# A nanobody against a MoaD/ThiS family protein

The surface this nanobody covers is mostly exposed β-strand, together with a small part of a helix and an adjoining loop. It belongs to a MoaD/ThiS family protein from Thermoprotei and mixes positively charged side chains with hydrophobic ones. Every structure and binding outcome here is computed, and none has been measured.

The target sequence: MLSSTARRKSLIEILVLPDRVKHKINTDKIKVKELVERIKGDLESLAILVNGKLVEDPDSTIEKRDKVVVIRQATGGI

The starting nanobody: QVQLQESGGGLVQPGGSLRLSCAASGTISRDSDMGWYRQAPGKERELVASIAGEDFIAYAESVEGRFTISRDNVKNTLYLQMNSLKPEDTAMYYCRDNDKGSWGQGTQVTVSS

Predicted complex (target, then binder):
Amino acid sequence: MLSSTARRKSLIEILVLPDRVKHKINTDKIKVKELVERIKGDLESLAILVNGKLVEDPDSTIEKRDKVVVIRQATGGI
Amino acid sequence: QVQLQESGGGLVQPGGSLRLSCAASGTISRDSDMGWYRQAPGKERELVASIAGEDFIAYAESVEGRFTISRDNVKNTLYLQMNSLKPEDTAMYYCRDNDKGSWGQGTQVTVSS
Repeated sequence: MLSSTARRKSLIEILVLPDRVKHKINTDKIKVKELVERIKGDLESLAILVNGKLVEDPDSTIEKRDKVVVIRQATGGI
Repeated sequence: QVQLQESGGGLVQPGGSLRLSCAASGTISRDSDMGWYRQAPGKERELVASIAGEDFIAYAESVEGRFTISRDNVKNTLYLQMNSLKPEDTAMYYCRDNDKGSWGQGTQVTVSS
């Protein structure tokens, strides 16, 4: 099987917790607000960590090779 | 409205492979958010993989690297290639059109030594 990975090396990977679902987005960069829409969330109910740092600005940019973890609020949380 | 029919389930040994198919009887957009879900007895239905257009793919971490979701827009069919199967992959597998909320009837996958 021939790989065409050279044409798709611009991937952003996001781990969404608690479900442990990994999203792979074929793009060089994405804004936080676009990510939130893509995973069908809203910014108030998510904690978004980029390279271990909380990001709250919806206009912040996430780039390939950033380590992104998104945490959804737990059902019944305080 | 779309009707979805899964096929390709069965009994396999650990380490084996199966390819699931989901044929759609209605019109599906090439960009539709389509997914595979699974439910083992006594457990909640969980996402296995989803695909939307060419740019957005998601996998449960437990299947990443072993399962591959794909679609054939000419045949209007969604696929799940399942490799390196484990007993914990045993479940009823469902196809879903996530945009319309439509479900297939399911196909059983059983991985047993």

Residues are numbered sequentially along each chain, not by an antibody scheme. At the start, binder residues D55, I57, Y59 and E61 form backbone hydrogen bonds with target N26, K24, K22 and R20, respectively. Binder F56 rests against target I25 and R38, and binder D33 forms a salt bridge with target K40.

Each step introduces mutations into the best nanobody so far, called the parent sequence.

## D33Y, F56V and A58E

True or false: D33Y in CDR1, with F56V and A58E in CDR2, weakens predicted binding. True, and by a wide margin. The parent sequence touches target K40, I25, R38 and H23 through these positions, but the variant has no reliable docked arrangement. We cannot single out a culprit, and all three mutations are discarded.

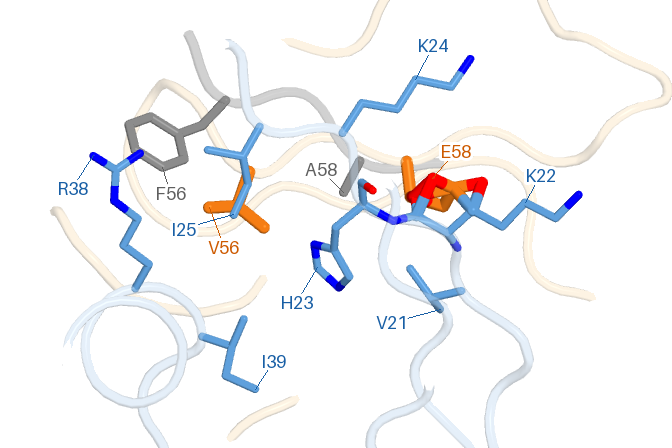
F56V and A58E with target H23, I25 and R38, showing old side chains in gray, new ones in orange and target residues in blue. Throughout, dashed lines are the polar contacts of just the one model drawn; a bond that most other predictions lack is treated as absent in the text.

## R30K

Is the R30K variant predicted to be the better binder? No, it is comparable. This CDR1 mutation preserves the positive charge, and neither side chain makes lasting contact with the target. The parent sequence stays.

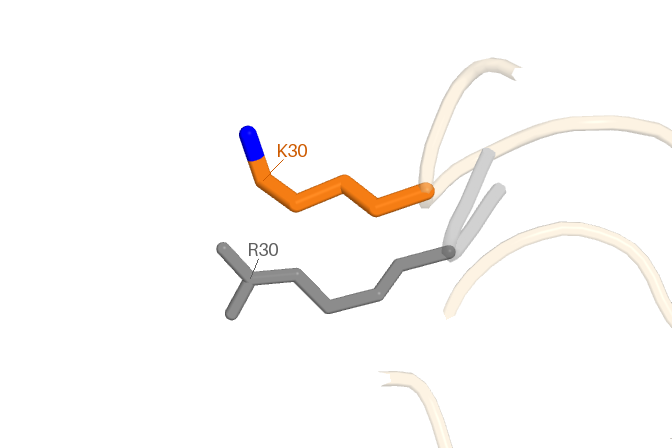
R30K, with no target residue near enough to draw.

## A52S, F56S and I57L

Do A52S, F56S and I57L, all in CDR2, compromise binding? No, predicted binding is intact. Binder S56 trades packing against target I25 and R38 for a hydrogen bond to R38, which may compensate. Binder L57 keeps the backbone bond to target K24, and position 52 stays out of contact. With no gain, the parent sequence stands.

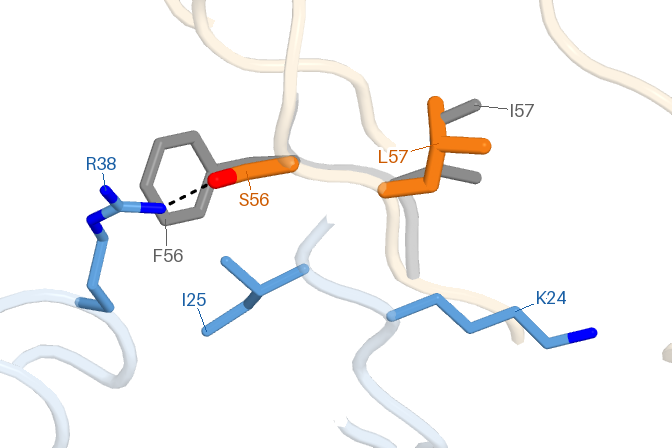
F56S and I57L with target K24, I25 and R38.

## A58S

Is A58S deleterious to binding? No, it is predicted to be advantageous. Alanine only leans on target H23, whereas serine adds a hydrogen bond with little extra bulk. Binder F56 now reaches that histidine too, and binder D55 gains a salt bridge to target R38. The hydroxyl plausibly helps seat CDR2, and this variant becomes the parent sequence.

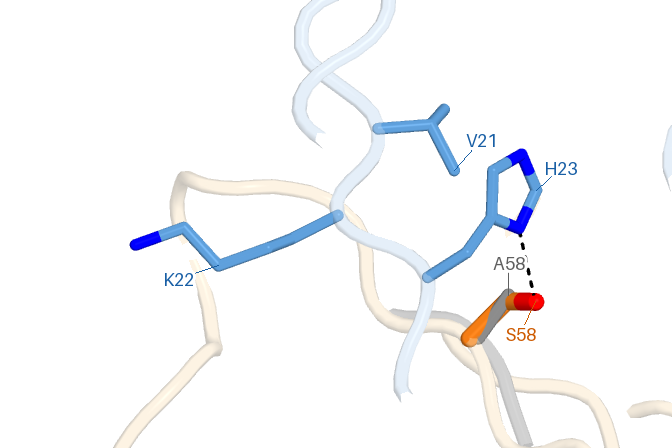
A58S with target V21, K22 and H23.

## A52P, F56Y and S58T

True or false: combining A52P, F56Y and S58T makes a weaker binder. True, according to the prediction. Binder Y56 gains hydrogen bonds to target H23 and the R38 backbone, while binder T58 touches H23 without serine's hydrogen bond. Binder Y59 gains packing on target K24, and the new proline touches nothing consistently. These contacts do not explain the decline, and the mutations are dropped.

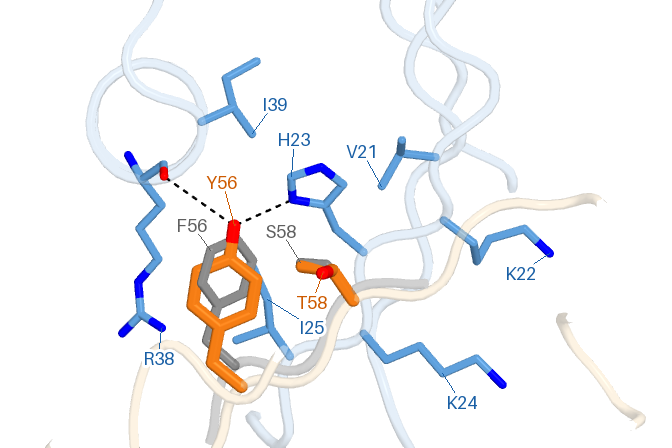
F56Y and S58T with target H23, I25 and R38.

## F56Y

Is F56Y alone predicted to give the better binder? No, a worse one. Tyrosine keeps phenylalanine's packing on target I25 and R38 but loses touch with H23. Binder S58 loses its hydrogen bond to that histidine, and binder D55 its salt bridge. In this setting the added hydroxyl seems to unsettle its neighbors, so F56 stays.

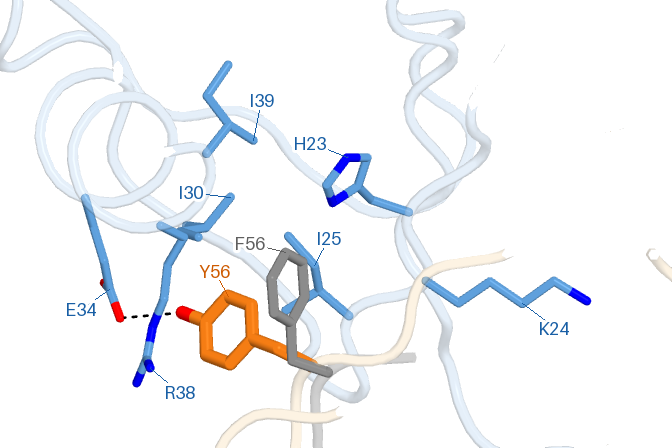
F56Y with target H23, I25 and R38.

## D55Y, F56M and I57H

Tell me whether D55Y, F56M and I57H compromise binding. No, it holds up in the model. Binder Y55 replaces the salt bridge to target R38 with packing, and flexible M56 covers the same target residues as phenylalanine. The backbone bonds to target N26 and K24 survive, which may explain the tolerance. The parent sequence is unchanged.

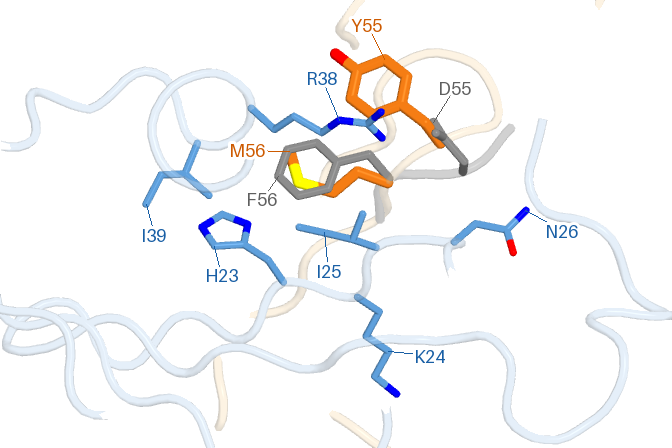
D55Y and F56M with target H23, I25, N26 and R38.

## F56Y, I57W and S58T

Are F56Y, I57W and S58T together deleterious? No, the prediction favors them. Binder W57 keeps isoleucine's backbone bond and lays its broad ring against target K24 and N26. Binder Y56 hydrogen-bonds to target H23 and the R38 backbone, though it stops packing on R38. Binder T58 keeps only packing on H23, and binder Y59 gains packing on K24.

The earlier set with A52P in place of I57W fared worse, which points toward tryptophan without isolating it. All three mutations enter the parent sequence.

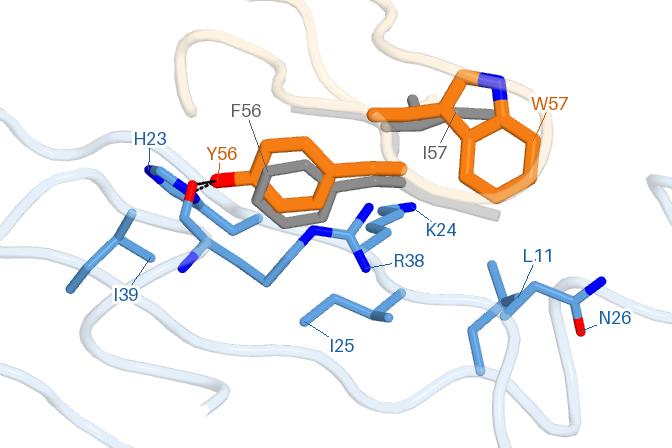
F56Y and I57W with target H23, K24, N26 and R38.

## G53S

True or false: G53S lowers predicted affinity. True. Neither residue at this CDR2 position holds a target contact, and binder D55 even gains packing on target N26. The contacts offer no explanation, and glycine remains.

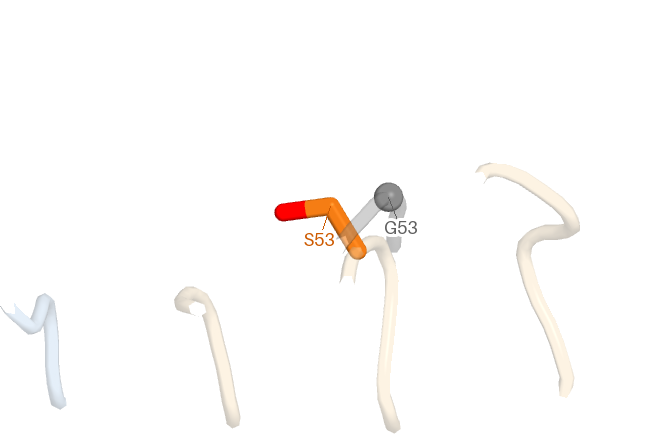
G53S, with no target residue within drawing range.

## Y56F, W57V and T58A

Is the variant with Y56F, W57V and T58A predicted to bind better? No, far worse. Binder F56 lacks tyrosine's hydrogen bonds, V57 still touches target K24 but no longer N26, and A58 keeps its contact with target H23. Binder D55 gains packing but loses its salt bridge, and binder Y59 loses its packing on K24. Trimming three neighbors probably leaves too sparse an interface, and the set is rejected.

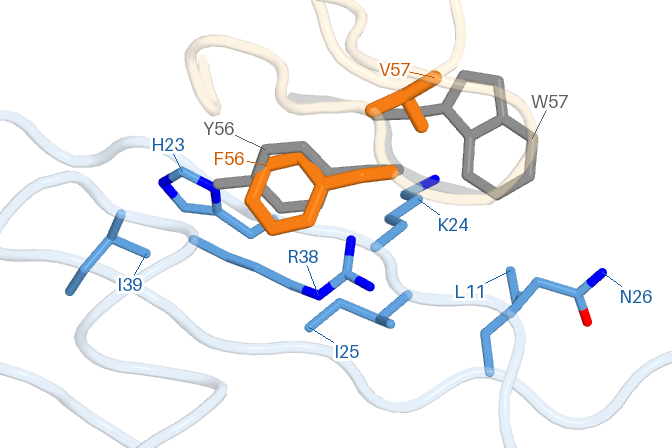
Y56F and W57V with target H23, K24, N26 and R38.

## D33L

Does D33L compromise binding? Yes, severely, in the prediction. Leucine cannot replace aspartate's salt bridge to target K40 and finds no steady partner. Binder Y56 also loses its bond to the target R38 backbone, and binder Y59 its packing on K24. The lost charge or the added hydrophobic bulk could be responsible. Aspartate stays.

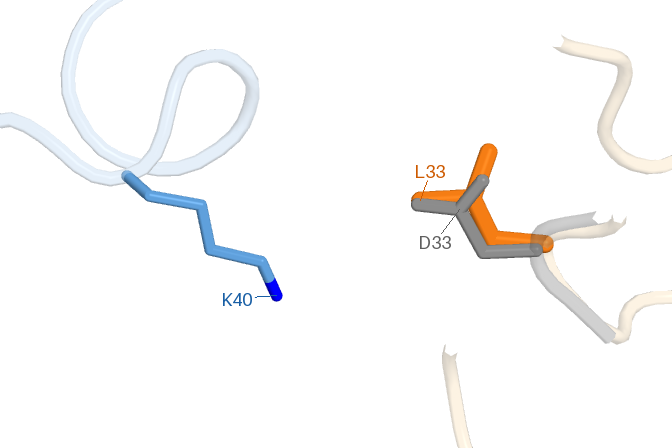
D33L with target K40.

## S32N, A52P and G53S

Is S32N in CDR1, joined by A52P and G53S, deleterious? No, the set is computed to be beneficial. Positions 32 and 52 remain out of contact, and binder S53 only grazes target R38. Binder D55 loses its salt bridge and gains packing on target N26.

G53S alone hurts this same parent sequence, so its companions matter, perhaps by shaping the loops. All three are carried forward.

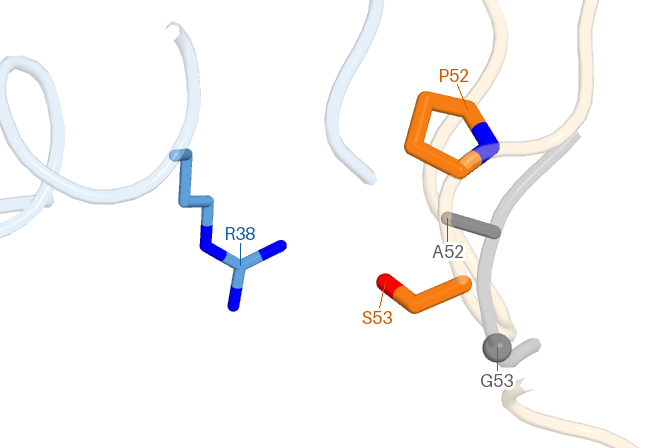
G53S and A52P with target R38.

## Y59W

True or false: Y59W weakens the modelled interaction. True. Tryptophan keeps the backbone bond to target K22 and extends tyrosine's packing from K24 to K22 and H23. However, binder W57 loses a contact with target L11, and binder E64 stops packing on K22, though it also escapes the like charge of target E13. The larger ring may displace its neighbors, so Y59 is retained.

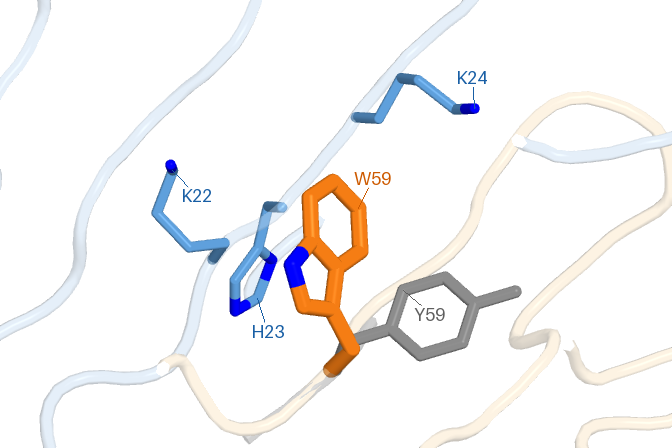
Y59W with target K22, H23 and K24.

## Y56W

Should we expect Y56W to give the better binder? No, it is predicted to be worse. Tryptophan still packs on target H23, I25 and R38 and hydrogen-bonds to H23, but it lacks tyrosine's bond to the R38 backbone. Binder W57 also loses target L11. Tyrosine's shape and hydroxyl appear to suit this setting better, and it stays.

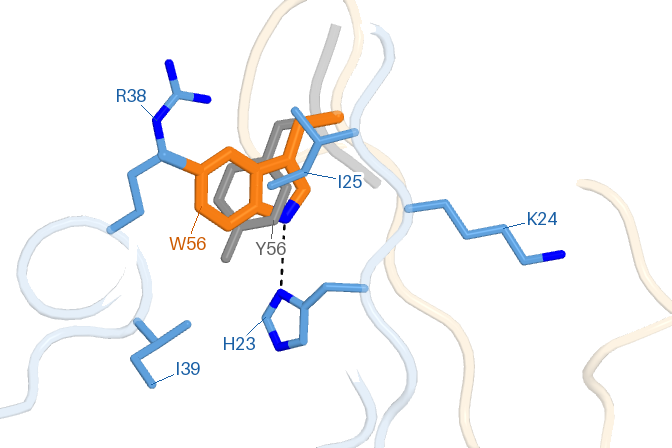
Y56W with target H23, I25 and R38.

## W57I

Tell me if W57I compromises binding. Yes, predicted binding suffers. The backbone bond to target K24 persists, but packing on L11, K24 and N26 disappears. Binder D55 also loses packing, and binder Y56 its bond to the target R38 backbone. This single mutation suggests that the ring both covers the strands and steadies its neighbors. W57 is kept.

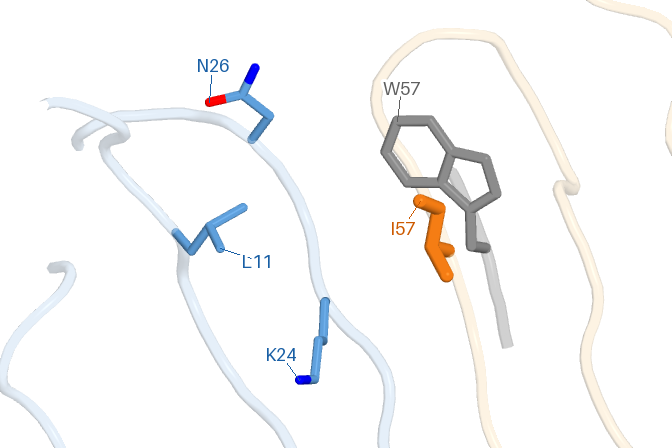
W57I with target L11, K24 and N26.

## D33S

Is D33S deleterious? No, it is predicted to be neutral. By now binder D33 only brushes target K40, and serine makes no lasting contact. The charge seems dispensable here, so leucine's earlier penalty may reflect bulk, although the parent sequences differ. D33 remains.

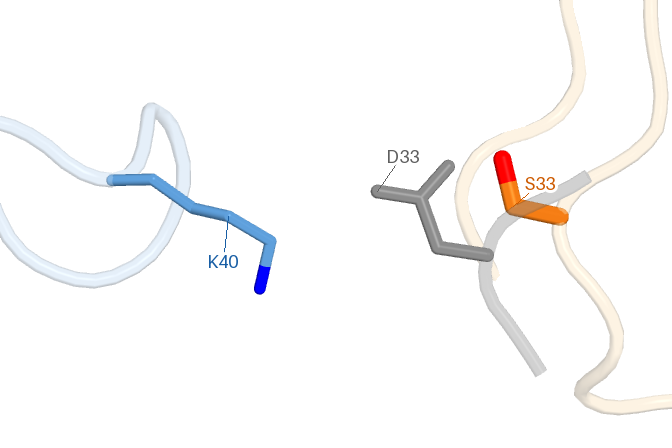
D33S with target K40.

## What this target wants from a binder

The best design overall carries S32N, A52P, G53S, F56Y, I57W and A58T. It has a confidently modelled interface and is predicted to bind far better than the start.

Its sequence: QVQLQESGGGLVQPGGSLRLSCAASGTISRDNDMGWYRQAPGKERELVASIPSEDYWTYAESVEGRFTISRDNVKNTLYLQMNSLKPEDTAMYYCRDNDKGSWGQGTQVTVSS

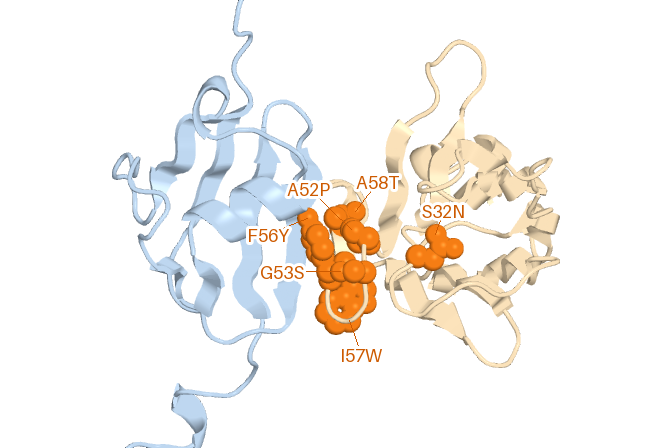
The final complex, with the target pale blue, the binder pale orange and side chains that differ from the start as orange spheres.

The predictions favor a binder that pairs backbone to backbone with the target strand through positions 55, 57, 59 and 61. Along it, they prefer tryptophan at 57 to cover target L11, K24 and N26, and tyrosine at 59. Position 58 suits a small hydroxyl-bearing residue beside target H23. Tyrosine at 56 can bridge target H23 and the R38 backbone, but appears only in winning designs that also have W57 and T58.

The framework contacts are never mutated, so their importance is untested. Binder L47 packs on target V21, while acidic E61 and E64 pair with target R20 and K24.

The predictions discourage tryptophan at 56 or 59, trimming positions 56 to 58 together, and bulky hydrophobic residues at 33. They also disfavor F56Y or G53S introduced alone, since the worth of each appears to depend on the residues around it.